Designing a minibinder for a polymerase beta nucleotidyltransferase domain

How can a small helical protein grip a surface made largely of loops, where nonpolar side chains lie among charges and exposed backbone? That is the problem at this site on a polymerase beta nucleotidyltransferase domain-containing protein from Burkholderiales. All structures and outcomes here are computed, so they are plausible predictions that no experiment has checked.

Target sequence: MRYGLSSQVIEQLRTVFSKYPTIEVVYLFGSRASGHFKDGSDIDLAVVASAMTESNFNSLWNEIDALPLVFKVDCIHFEKLENEALKKNILKNGVQFYPA

Starting binder, 77 residues: MRERLRAFFDRHGYSDIEEEHMDRIVEKVRKVKSGEFDMDAVLDNVLDFLGLDPERDREEYQRVRSALKDLFLELTQ

Predicted complex (target, then binder):
């Protein structure tokens, strides 16, 4: 169990990410990265992929949404974020989720 | 099905599940019924959501999983 998530949940998400070669790294951020989470807390993921198209990101999002996960997964495209404080926090405090 | 799932969770000590999460669980069970999702995959994802770890909580995981599977079989007939 890492970040309050089973290896099954982690591998389901990583398998989706592995289909997208433009992904450079995925950071886990938010409550699970800081250790201030509850059992049902959201999974907040920042996808660093400077070469990923909007179409590829939409496909990624749709694949994650199609997983049989009960957890809510918030997957954001890092390079499209306008909130500079959030970007800085992700880089400073985020935990590398993918690749393993 | 929602009422039965809530009663199951209450009986096994999981009484704090928010309505939003109940909605998600019901949706996944419906997709098992339609054949879209595998039952065992949904079972394990629900148990993960409840905070049960198959290594750390081996006996409790197996016990709750078995009981929940029986309920899923009834709900998806």

The site takes in the target's N-terminal residues, a loop containing Asp39 and Gly40, and the stretch from Asp65 to Lys72. Every substitution is in the binder, and each mutant is compared with its parent, the best design up to that point.

1. Does Asn45 to Val tend to improve or spoil predicted binding? It tends to spoil it badly. In the binder's third helix, Asn45 hydrogen-bonds to the backbone of target Pro68 and rests against Pro68 and Leu69. With valine, the binder cannot be placed reliably. Valine's side chain cannot make that bond, and its branching suits helices poorly, so either may contribute.

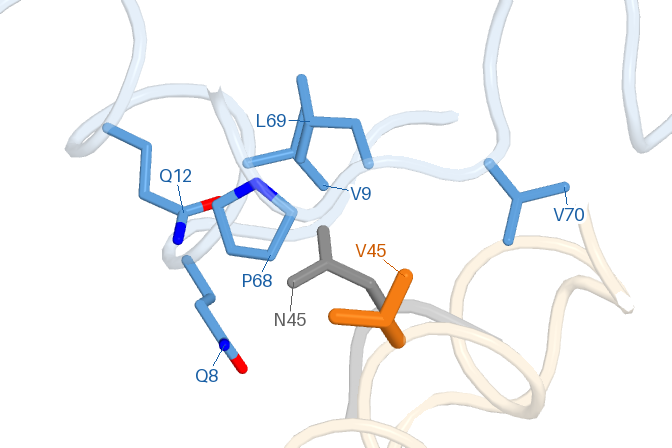
Asn45 to Val near target Pro68, Leu69 and Val70, with the old side chain gray, the new one orange and target residues blue. Throughout, dashed lines are the polar contacts of just the one model drawn; the text goes by what most predictions agree on, which may be fewer bonds.

2. Should I expect Val46 to Ile to boost binding? No, expect about the same. Val46, in the third helix, sits against target Val70, which the larger isoleucine only grazes. Binder Lys28 gains a hydrogen bond to the target's Leu67 backbone, while binder Arg24 loses contact with target Lys72. These changes may cancel, and the parent stays.

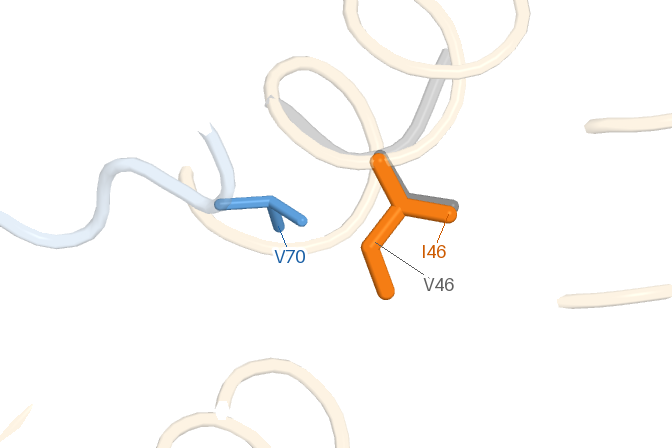
Val46 to Ile beside target Val70.

3. Is Asp48 to Pro with Leu52 to Val predicted to give a stronger binder, a weaker binder or no change? A weaker binder. Asp48, in the third helix, hydrogen-bonds to target Ser6 and Gln8 and touches Val9, while Leu52, in the following loop, just brushes target Met1. The mutant's placement is uncertain. Proline cannot keep those side-chain bonds and may distort the helix, but its effect is not separated from valine's.

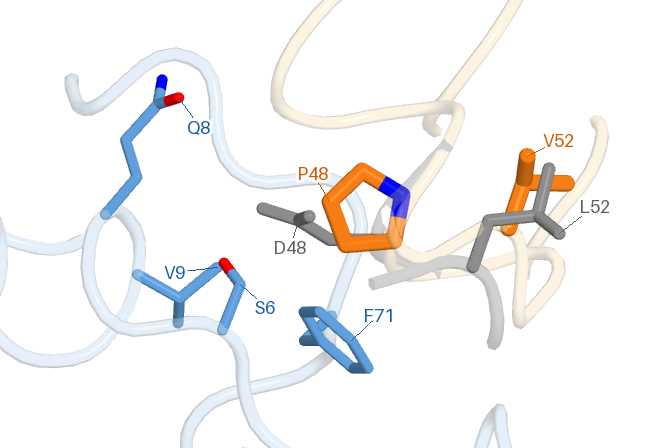
Asp48 to Pro and Leu52 to Val, with target Ser6, Gln8, Val9 and Phe71.

4. What is Lys28 to Met with Asn45 to Trp likely to do to binding? Likely diminish it sharply. Lys28, in the second helix, has only glancing contact with target Asp65 and Leu67 to Leu69, while Asn45 bonds to the Pro68 backbone. No dependable complex emerges. Tryptophan may be too bulky here, although methionine could share the blame.

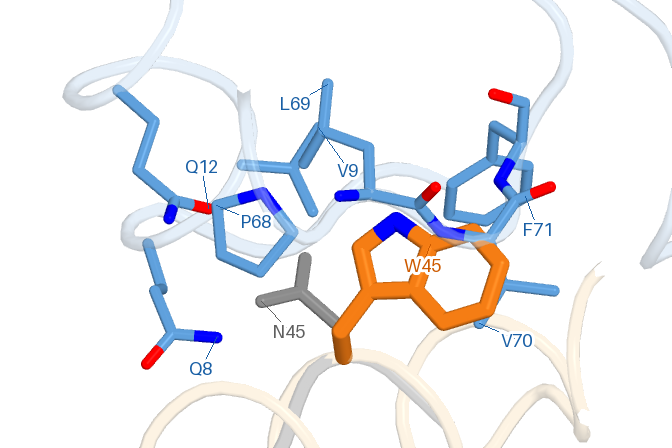
Asn45 to Trp, laid onto the earlier design's pose, near target Pro68 to Phe71.

5. In predicted binding, is Asn45 to Gln with Asp48 to Gly an improvement or a regression? A large regression. The parent's hydrogen bonds from these positions reach target Pro68, Ser6 and Gln8, but the mutant has no clear docking position. Glutamine moves the amide one carbon farther out, and glycine removes a side chain and tends to loosen helices. Either could be responsible.

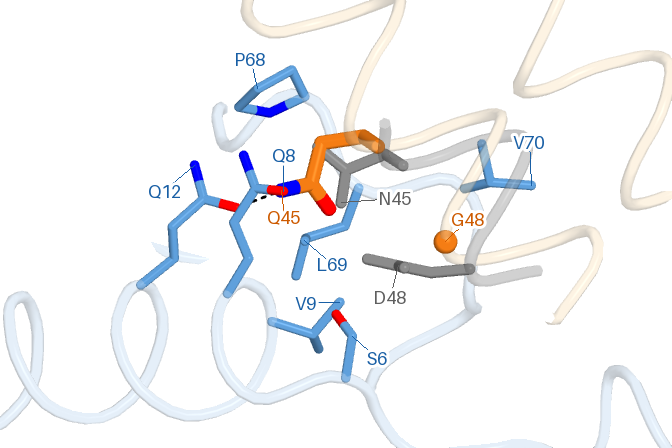
Asn45 to Gln and Asp48 to Gly, with target Ser6, Gln8, Pro68 and Leu69.

6. How do Glu20 to His and Arg24 to Ile together affect complex formation? It is predicted to be disfavored. Both positions lie in the second helix by target Lys72, which Glu20 grazes and Arg24 leans against. The mutant cannot be positioned with confidence. Losing a negative charge near the lysine could matter, as could losing arginine's reach.

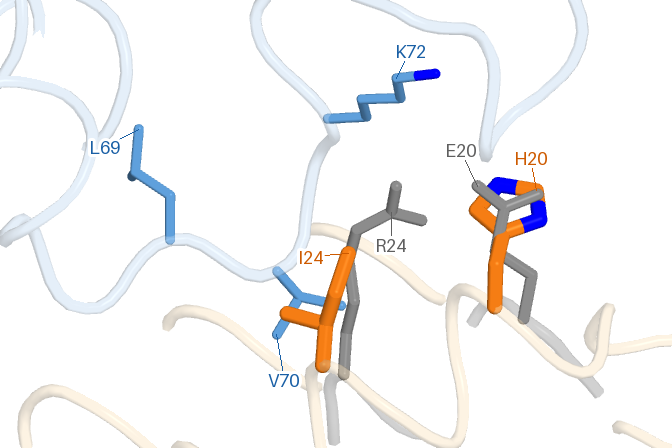
Glu20 to His and Arg24 to Ile, with target Leu69, Val70 and Lys72.

7. Does Glu27 to Arg with Asp48 to Asn tend to help or harm modelled binding? It tends to help greatly, and this mutant becomes the parent. Position 27, in the second helix, has no steady target contact before or after. Asn48 gives up aspartate's bond to target Gln8, but bonds to Ser6 and the backbones of Gly4 and Ser6, and nestles against Leu5 and Phe71. Binder Glu20 also gains a salt bridge to target Lys72, and binder Arg24 reaches Val70. Unlike aspartate, asparagine can donate side-chain hydrogen bonds, which may suit exposed backbone, but neither substitution is tested alone.

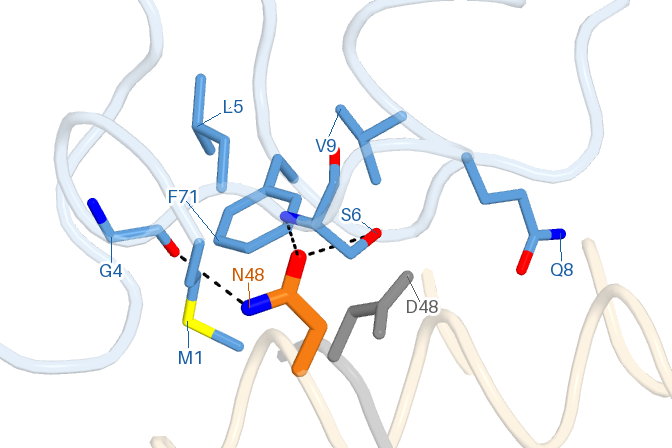
Asp48 to Asn among target Gly4, Leu5, Ser6 and Phe71.

8. Should I expect Phe37 to Met with Asn48 to Lys to boost binding? No, expect a steep decline. Phe37, in the loop before the third helix, covers target Ala66, Leu67 and Pro68, while Asn48 bonds to the target's N-terminal loop. The mutant finds no reliable placement. Lysine may be too long for asparagine's niche, though methionine's part is unresolved.

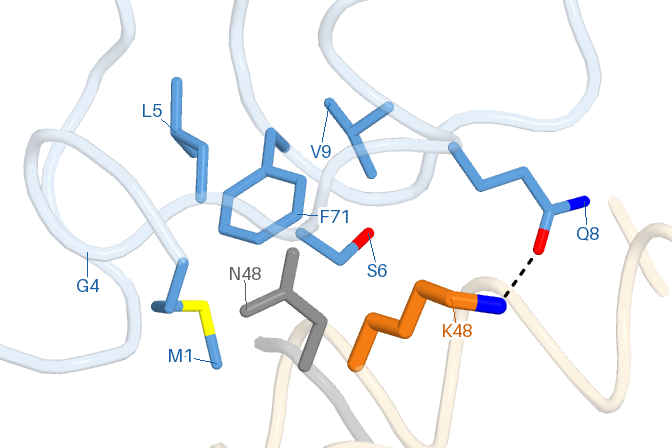
Asn48 to Lys near target Gly4, Leu5, Ser6 and Phe71.

9. Where does Asn45 to Trp alone belong: stronger binder, weaker binder or no change? A much weaker binder, by prediction. Asn45 now touches target Val70 as well as Pro68 and Leu69, and still bonds to the Pro68 backbone. Tryptophan is enough to leave the docking uncertain. Taken with the valine and glutamine mutants, this suggests that the position needs both asparagine's size and its amide.

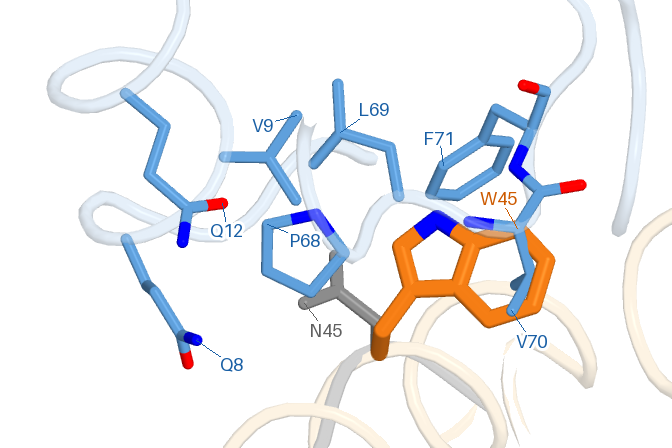
Asn45 to Trp, laid onto the earlier design's pose, beside target Pro68, Leu69 and Val70.

10. What is Glu20 to Lys likely to do to binding? Likely weaken it greatly. Glu20 forms a salt bridge with target Lys72, whereas Lys20 holds no steady contact, plausibly because like charges repel. Binder Arg24 gains a bond to the target's Phe71 backbone but leaves Val70, and the bonds from binder Lys28 and Phe49 to the backbones of target Asp65 and Gly40 disappear.

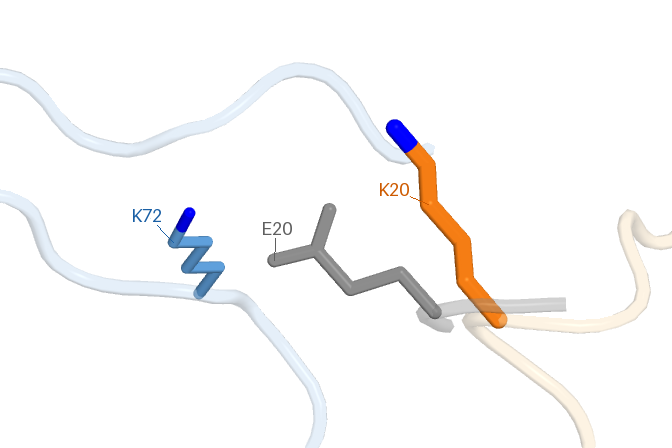
Glu20 to Lys near target Lys72.

11. Is Leu50 to Gln a predicted improvement on the parent or a regression? A severe regression. Either residue at this third-helix position only skims target Asp39, and binder Glu20 stops resting against target Lys72. Local contacts do not explain so large an effect. Leucine may support the binder's own fold in a way that polar glutamine cannot.

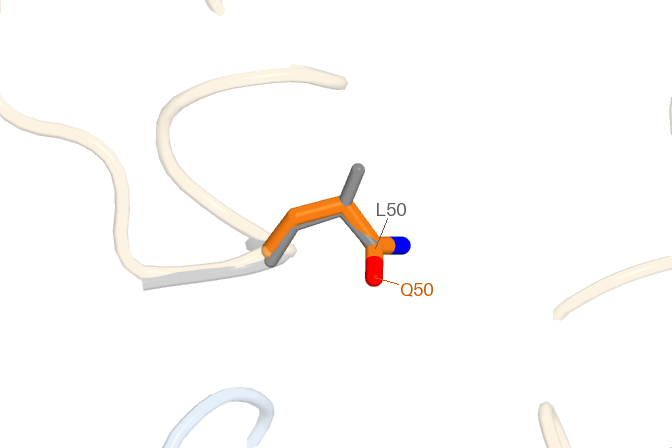
Leu50 to Gln, with no target residue close enough to be drawn.

12. What is the forecast for complex formation with Asn48 to Arg? It is predicted to be strongly disfavored. Asn48 bonds to target Gly4 and Ser6 while fitting against Leu5 and Phe71, but arginine leaves the binder without a trustworthy placement. Arginine also donates hydrogen bonds, so donating is apparently not enough. As with lysine, length or positive charge may be the obstacle.

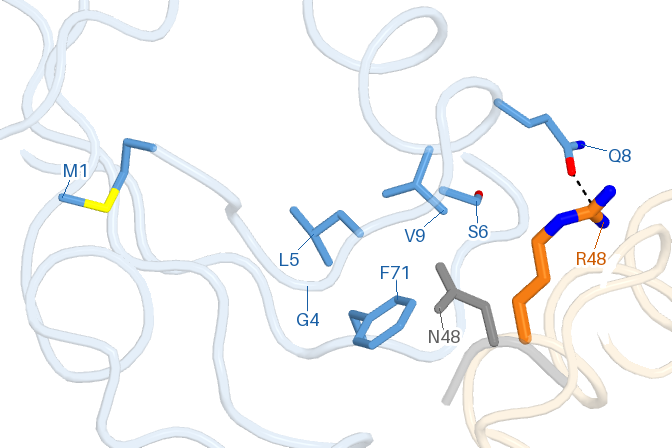
Asn48 to Arg near target Gly4, Leu5, Ser6 and Phe71.

13. Does Gly51 to Thr with Asp53 to Met tend to improve or spoil predicted binding? It tends to spoil it severely. In the loop after the third helix, Gly51 lightly touches target Asp39, and Asp53 lies against target Met1. The mutant's position is unresolved. Glycine permits turns that threonine resists, but the change at 53 could also be responsible.

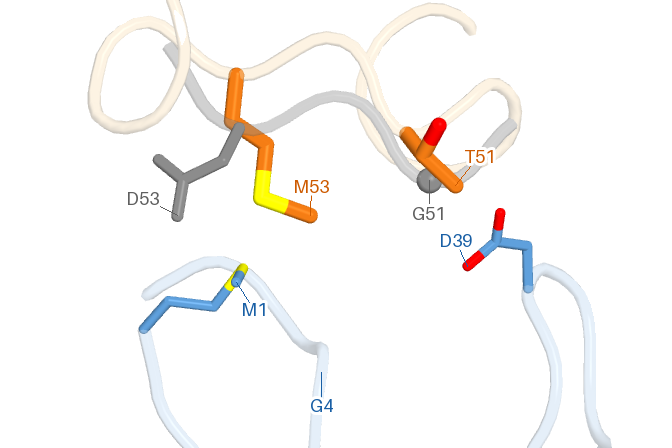
Gly51 to Thr and Asp53 to Met, with target Met1, Gly4 and Asp39.

14. Should I expect Leu50 to Ile to boost binding? No, expect a decline, though a smaller one than with glutamine. The faint contact with target Asp39 persists, and binder Glu20 again stops resting against target Lys72. Since isoleucine is also nonpolar, leucine's shape probably matters too, perhaps within the binder's core.

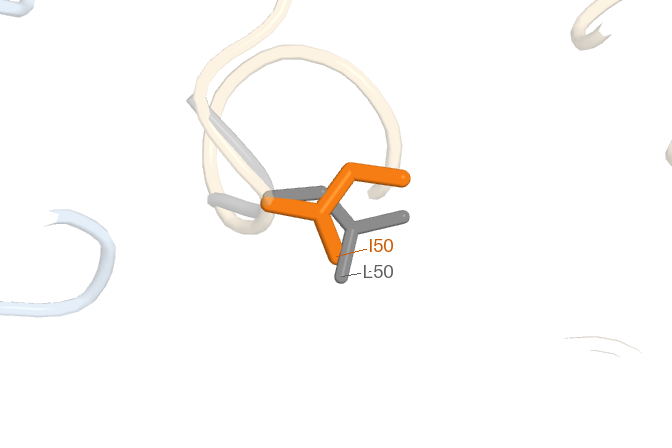
Leu50 to Ile, with no target residue within drawing distance.

15. Is His21 to Asn predicted to make a stronger binder, a weaker binder or no difference? A stronger binder, which becomes the parent. His21, in the second helix, grazes target Gly40 and Asp42, while Asn21 has no steady target contact. Binder Ala41 also loses contact with target Pro68. These contacts do not account for the gain.

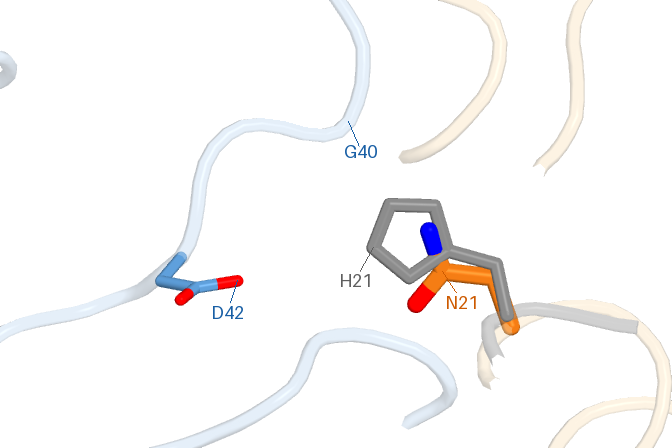
His21 to Asn near target Gly40 and Asp42.

16. What is Phe37 to Leu likely to do to binding? Likely enhance it, and this mutant is the next parent. The phenylalanine spans target Ala66 to Pro68, whereas leucine keeps only Pro68. Binder Ala41, Val42 and Asn45 gain contact with that proline, although Lys28 leaves it and Asn45 leaves Val70. A smaller nonpolar side chain may let the third helix settle around the proline ring.

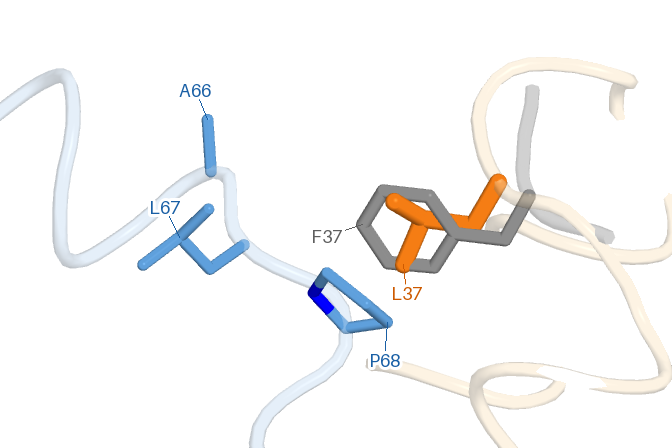
Phe37 to Leu beside target Ala66, Leu67 and Pro68.

17. In modelled binding, is Gly51 to Arg an advance or a regression? A large regression. Arginine turns a faint contact with target Asp39 into close contact and a salt bridge, and binder Asn45 regains Val70. However, the backbone hydrogen bond between binder Phe49 and target Gly40 is lost. Together with the threonine mutant, this suggests that glycine's backbone freedom is worth more here than an added charge pair.

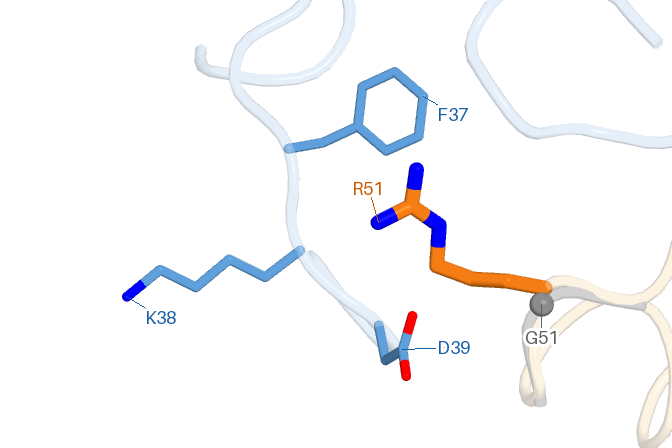
Gly51 to Arg near target Phe37, Lys38 and Asp39.

18. What does Lys28 to Phe do to complex formation? It is predicted to be heavily disfavored. Lys28 bonds to the backbones of target Asp65 and Leu67 and touches Val70. Phenylalanine covers Pro68 to Val70 but cannot make those bonds. Binder Asn21 and Arg24 find new bonds to target backbone, yet Glu20 loses its salt bridge and Arg24 slips off Val70 and Phe71. Lysine's polar tip probably helps align the second helix.

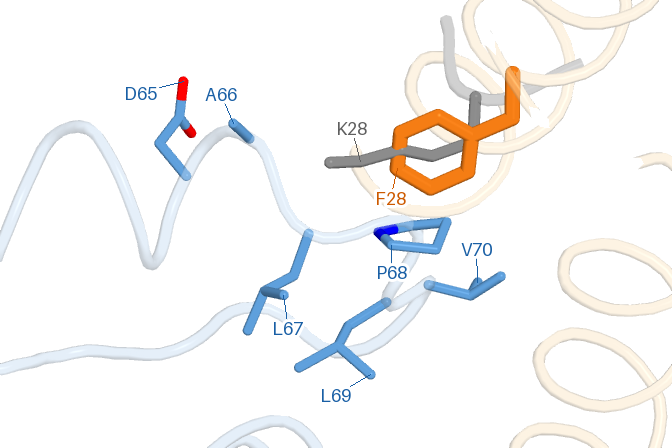
Lys28 to Phe along target Asp65 to Val70.

The best design overall is the sixteenth mutant, carrying His21 to Asn, Glu27 to Arg, Phe37 to Leu and Asp48 to Asn. It is predicted to bind far better than the starting design, with a confidently modelled interface in which Arg27 now forms a salt bridge with target Asp65.

Final binder: MRERLRAFFDRHGYSDIEEENMDRIVRKVRKVKSGELDMDAVLDNVLNFLGLDPERDREEYQRVRSALKDLFLELTQ

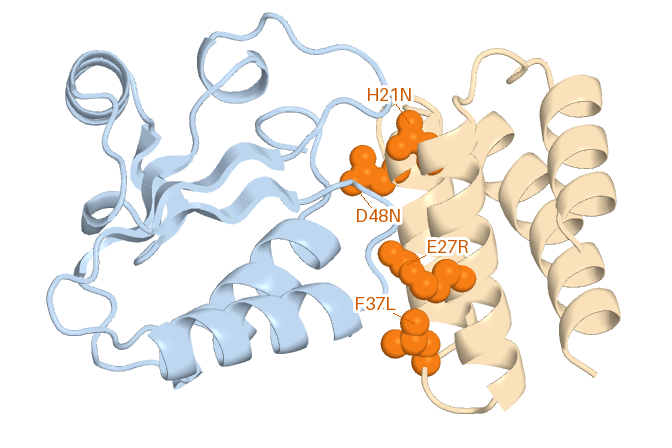
The whole final complex, with the target pale blue, the binder pale orange and side chains that differ from the start shown as orange spheres.

What does this target want from a binder? The predictions favor short amides facing its exposed backbone: Asn45 at target Pro68, and Asn48 at target Gly4 and Ser6. They favor nonpolar cover from binder Leu37, Ala41 and Val42 around Pro68, and from Ile25, Val46 and Phe49 around Val70, although several of these positions are never varied. Along the second helix, the preferred design pairs acidic Glu20 with target Lys72, lays Arg24 along Val70 to Lys72, and offers Lys28 to the backbones of Asp65 and Leu67.

The predictions also favor Asn over His at 21, and keeping Leu50 and Gly51, though all three have little direct contact. They argue against replacing Asn45, against long basic side chains at 48, against a positive charge at 20 and against an aromatic ring at 28. A new contact appears to be a poor bargain when it costs an existing hydrogen bond to the target's backbone.